Client: The target is a plasmid stabilization system protein from Methanobacteriaceae: MINMELEFKHSALKQLKSYKKKNPIAYKIIREQLGEVVKNPEDIRYKKVKRYPKYKRARKGNYRICFKVVDNCIYIGRIENRSKAYN

The starting nanobody, numbered sequentially along its chain, is: EVQLVESGGGLVQPGGSLRLSCAASGFNFPFYAFSWVRQAPGKGLEWVATIMGFKAFIDYVDSVKGRFTISRDNAKKSLYLQMNSLRAEDTAVYYCAKAAFFGFSDDSRGQGTLVTVSS

Consultant: All the structures and binding outcomes here are computed predictions, and none is a measurement.

Client: What does A99->I do in the binder's CDR3?

Consultant: Predicted affinity decreases. A99 has no steady contact with the target, and with the larger, branched isoleucine the binder cannot be placed reliably. The contacts don't explain why. The starting design remains the baseline.

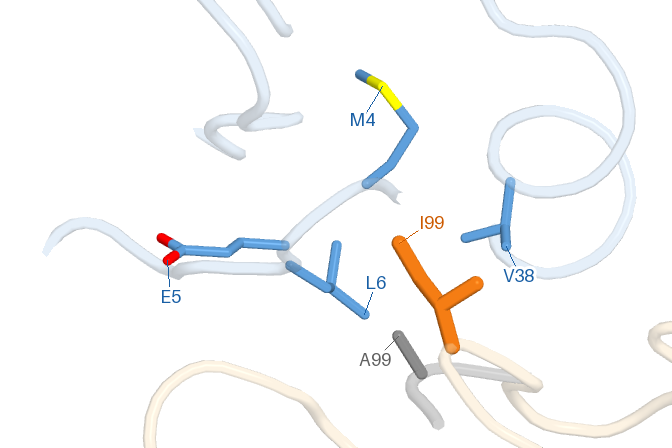
A99->I beside target M4, E5, L6 and V38, with the old side chain gray, the new one orange and target residues blue. Throughout, dashed lines are the polar contacts of just the one model drawn; the text follows the consensus of the predictions, so the two can differ.

Client: And F31->K, in CDR1?

Consultant: It is predicted to be harmless, with no real gain. The phenylalanine makes no lasting contact, whereas the lysine lies against target E5 and forms a salt bridge with it. Binder A56 also gains a backbone hydrogen bond to target K17. Despite the complementary charges, the baseline stays.

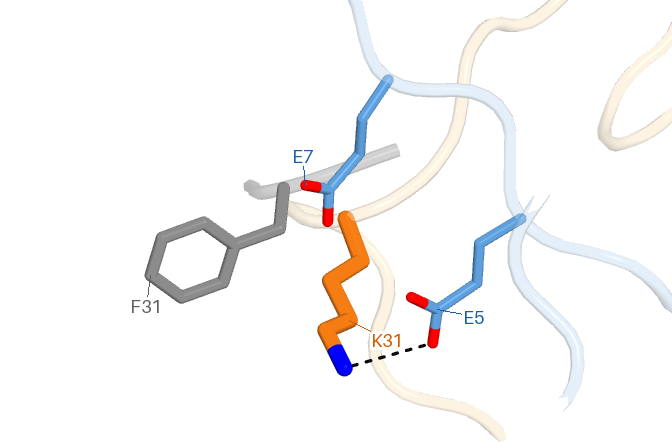
F31->K with target E5 and E7.

Client: What about D59->T in CDR2?

Consultant: That is expected to hurt. D59 forms salt bridges with target K20 and R31, and both hydrogen-bonds to and rests against target Y27. A neutral threonine cannot pair with those positive charges, which may be why the candidate has no dependable binding position. D59 stays.

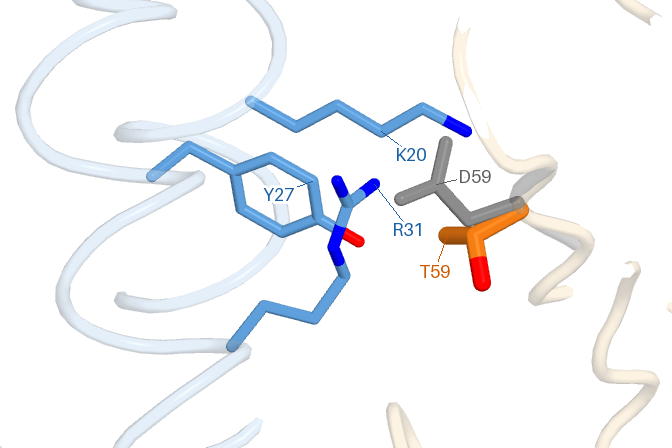
D59->T laid onto the baseline's pose, with target K20, Y27 and R31.

Client: How does Y32->S in CDR1 fare?

Consultant: Predicted affinity increases. The tyrosine has no steady partner, while the serine hydrogen-bonds to target E5. Both carry a hydroxyl, but the shorter side chain probably puts it at a better distance from the carboxylate. This candidate becomes the baseline.

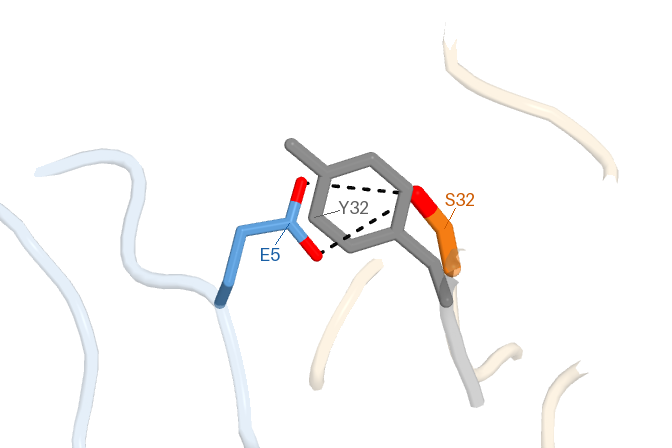
Y32->S with target E5.

Client: With S32 in place, what does F31->K do?

Consultant: Predicted affinity is about the same. F31 has no stable contact, and the lysine only grazes target E5 and E7. In CDR3, F101 shifts from target L6 to target R31, which binder F102 leaves. The change is not kept.

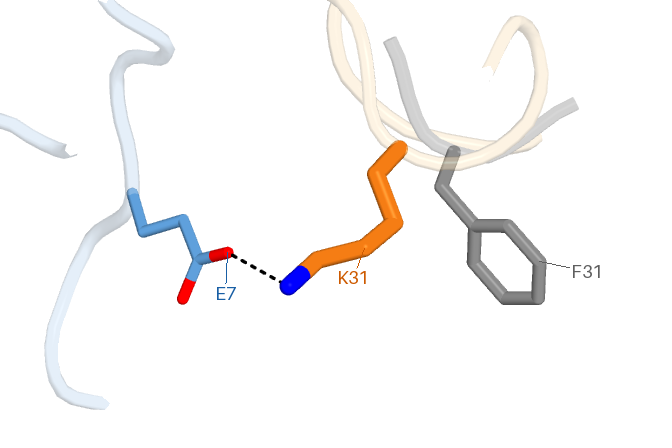
F31->K with target E7.

Client: Suppose CDR3 takes A99->G/A100->G/F102->M/F104->I.

Consultant: This is expected to be a weaker binder. In the baseline, F102 leans on target R31, while the others make glancing contacts: A99 with target M4, E5 and V38, A100 with V38, and F104 with K39. The candidate has no trustworthy pose. The glycines may loosen the loop, or the lost rings may matter, but no single change can be blamed. None is carried forward.

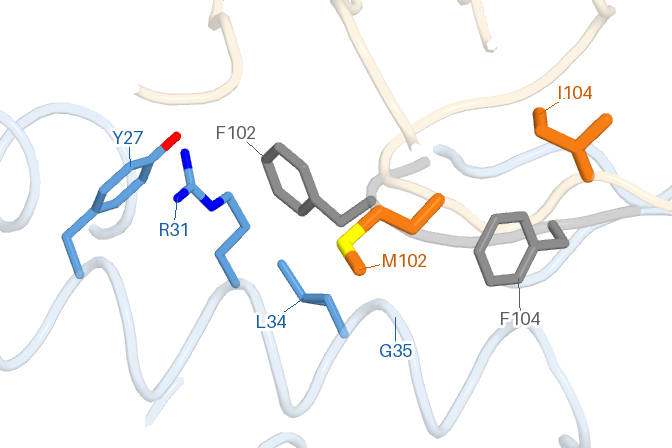
F102->M/F104->I with target Y27, R31, L34 and G35.

Client: What about M52->L/A56->S/A100->P/G103->T, across CDR2 and CDR3?

Consultant: Together they are expected to help. L52 keeps methionine's packing against target F8, and S56 brushes target L13 as well as the K17 that alanine brushed. Where A100 only skimmed target V38, P100 packs against both L6 and V38. T103 turns a faint contact with target G35 into packing and a hydrogen bond to its backbone. Binder F101 trades target L6 for R31, which binder F102 releases.

Proline may add nonpolar surface and stiffen the loop, but the credit belongs to the set, which becomes the baseline.

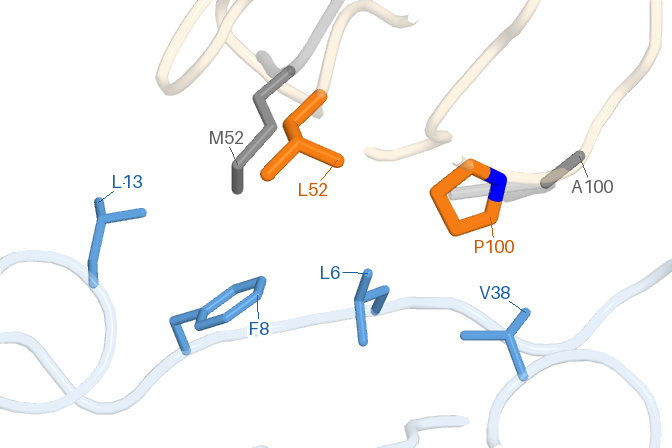
M52->L/A100->P with target L6, F8, L13 and V38.

Client: And D59->L/K98->R/T103->Y, in the same loops?

Consultant: Predicted affinity decreases sharply, and no reliable complex emerges. Each replaced residue makes polar contacts: D59 with target K20, Y27 and R31, K98 with target E5 and the backbone of M4, and T103 with the backbone of target G35. Losing the charge at 59 is a plausible cause, given the threonine result, though the bulkier arginine and tyrosine could contribute. The baseline stands.

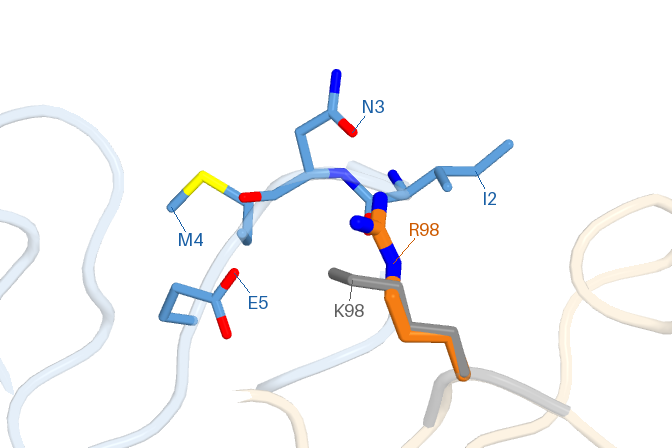
K98->R laid onto the baseline's pose, with target I2, N3, M4 and E5.

Client: What happens with S56->N in CDR2?

Consultant: It is predicted to be harmful. Serine lightly touches target L13 and K17, and asparagine holds no steady contact. A small residue may fit better here, although such faint contacts explain little. S56 is retained.

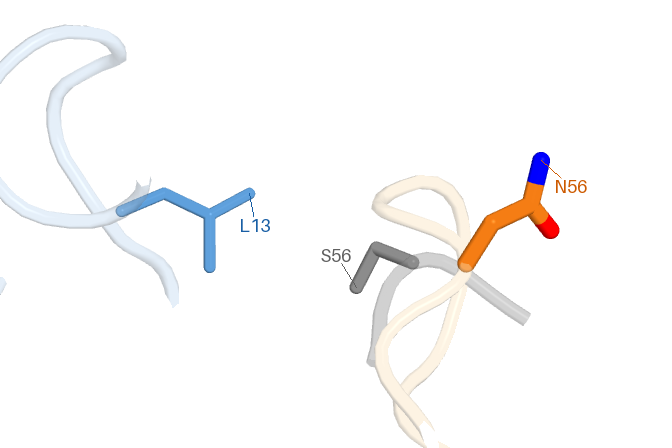
S56->N with target L13.

Client: How about F31->K/F34->M/A99->I, spanning CDR1 and CDR3?

Consultant: This candidate is expected to be a stronger binder. F31 only grazed target E5, while K31 lies against target E7 and forms a salt bridge with it. I99 reaches the hydrophobic target residues M4 and V38, where alanine had no steady contact. Binder position 34 engages the target neither before nor after. Binder F101 regains target L6 and binder F102 regains target R31, while P100 loses target V38.

All three changes enter the baseline. On earlier baselines, A99->I alone is expected to hurt and F31->K to be neutral, so their value may depend on the surrounding residues, and M34's part is not isolated.

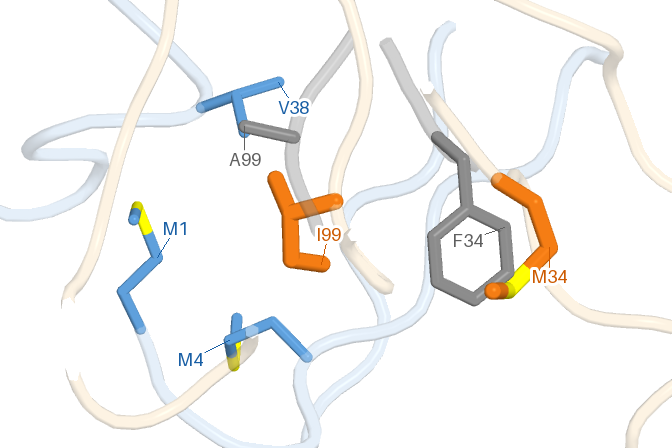
A99->I/F34->M with target M1, M4 and V38.

Client: What does F102->T do in CDR3?

Consultant: Predicted affinity increases. Phenylalanine rests on target R31, whereas threonine sits against G35 and K39, further along the target helix. Binder P100 recovers target V38, though K98 and I99 lose their packing with target N3 and M4, respectively. Glycine leaves a helix surface open to close approach, so a compact side chain may let the loop settle there. T102 joins the baseline.

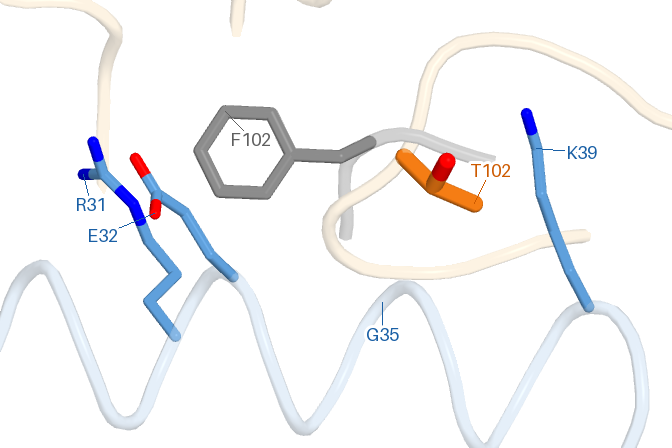
F102->T with target R31, E32, G35 and K39.

Client: And F57->W in CDR2?

Consultant: That is expected to hurt badly. F57 nestles among target L13, L16, K17, K20 and Y27, where leucines, lysine stems and a ring offer nonpolar surface. Tryptophan keeps all but L13, and in CDR3, F101 loses target L6 and T102 loses target K39. The larger ring may shift the whole binder. F57 stays.

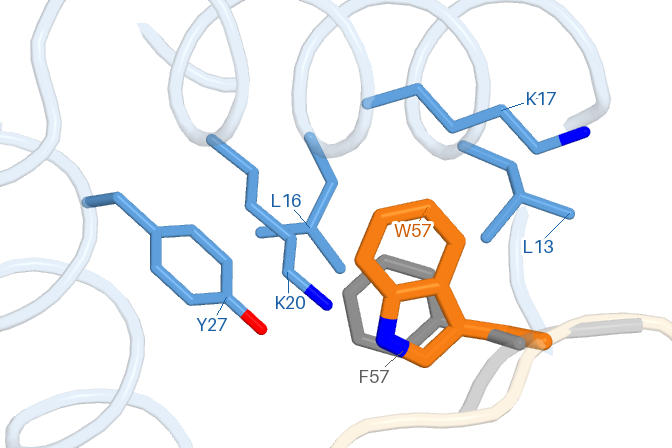
F57->W with target L13, L16, K17, K20 and Y27.

Client: How does D59->T fare on this baseline?

Consultant: It is predicted to be very harmful. The aspartate still bridges target K20 and R31 and hydrogen-bonds to Y27, and with threonine the binder's placement is again uncertain. The gains elsewhere apparently cannot replace this charge pairing, so D59 remains.

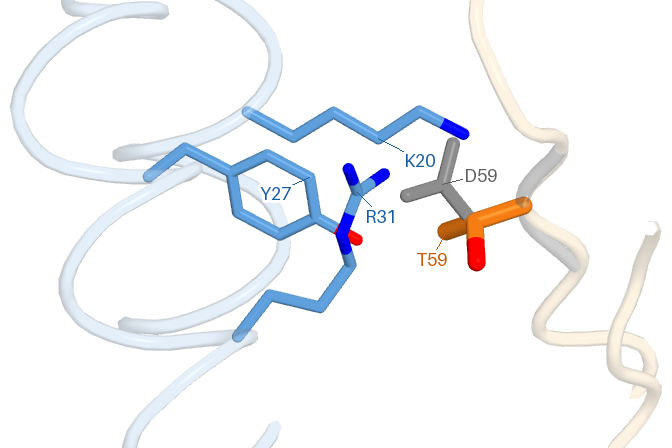
D59->T overlaid on the baseline's pose, beside target K20, Y27 and R31.

Client: What about S105->N in CDR3?

Consultant: Predicted affinity is essentially unchanged. Serine has no regular partner, and asparagine just reaches target K39. Binder K98 gains a hydrogen bond to the backbone of target N3, and T103 gains one to target K39, while T102 stops packing against that lysine. These shifts may offset one another, and the baseline keeps S105.

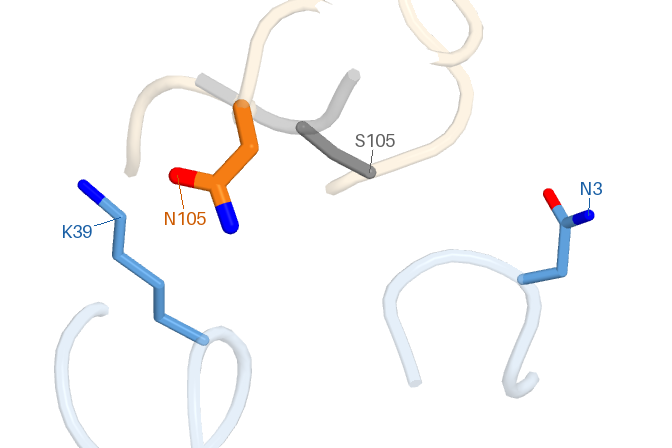
S105->N with target N3 and K39.

Client: And P100->L, also in CDR3?

Consultant: The candidate is expected to be a much weaker binder. Leucine touches target L6 and V38 just as proline does, but binder F101 loses target L6 and T102 loses target K39. Hydrophobicity alone seems insufficient, and proline's compact ring may hold its neighbors in position. P100 is kept.

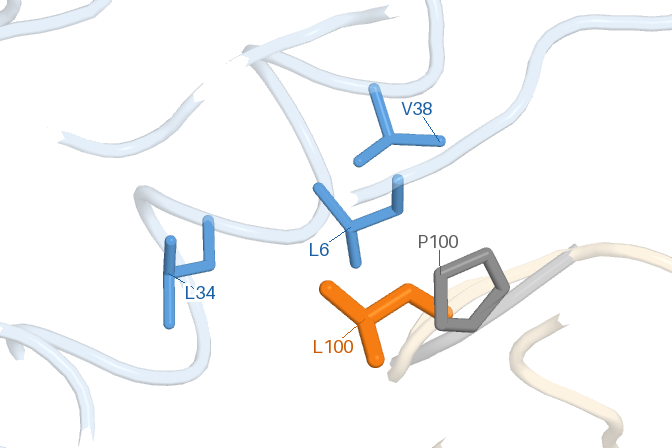
P100->L with target L6, L34 and V38.

Client: What does K98->H do at the start of CDR3?

Consultant: Predicted affinity decreases greatly. K98 forms a salt bridge with target E5, and the histidine candidate finds no convincing pose. Histidine is shorter and mostly uncharged at neutral pH, so it probably cannot sustain that pairing. The baseline is unchanged.

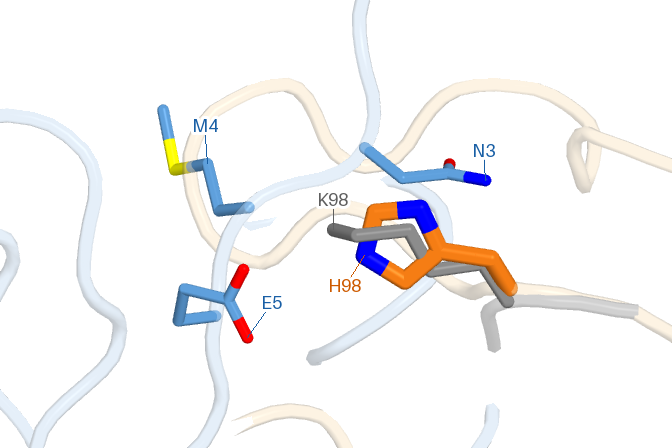
K98->H laid onto the baseline's pose, with target N3, M4 and E5.

Client: Which design comes out best overall?

Consultant: The one carrying F31->K/Y32->S/F34->M/M52->L/A56->S/A99->I/A100->P/F102->T/G103->T. It is expected to be a far stronger binder than the start, and its interface is predicted with confidence. Its sequence is: EVQLVESGGGLVQPGGSLRLSCAASGFNFPKSAMSWVRQAPGKGLEWVATILGFKSFIDYVDSVKGRFTISRDNAKKSLYLQMNSLRAEDTAVYYCAKIPFTTFSDDSRGQGTLVTVSS

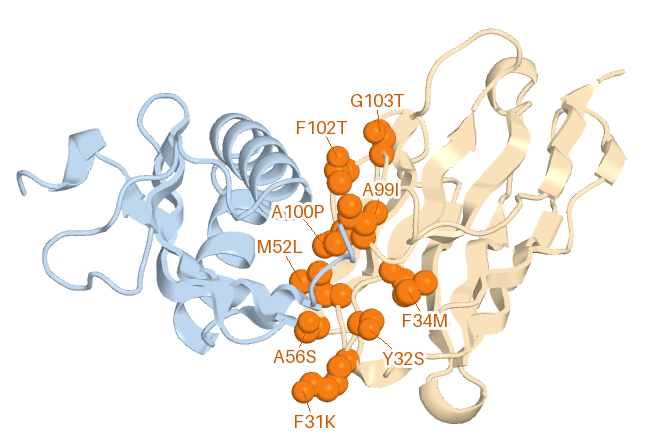
The whole final complex, with the target pale blue, the binder pale orange and side chains that differ from the start as orange spheres.

Client: So what does this target want from a binder?

Consultant: In CDR2, the predictions favor aspartate at 59, pairing with target K20 and R31 and hydrogen-bonding to Y27, beside phenylalanine at 57 on the patch around target L13 and L16. L52 covers target F8, and framework W47 rests on target R31. Binder S56, I58 and Y60 add backbone hydrogen bonds to target K17, K20 and R31, respectively.

Along the target's acidic strand, they favor a small hydrogen-bonding serine at 32 and a long, positive lysine at 98, both facing E5. Binder K31 pairs with target E7, though it shows no predicted benefit alone.

In CDR3, they favor nonpolar I99, P100 and F101 over the surface formed by target L6, L34 and V38, followed by a compact threonine at 102 against target G35 and K39. Support for I99 comes only from a combined change.

They argue against removing the charge at 59 or 98, against the larger W57, N56 and L100, and against the glycine-rich CDR3 combination. An extra salt bridge or hydrogen bond does not by itself raise predicted affinity, so each new contact is best weighed against what shifts elsewhere.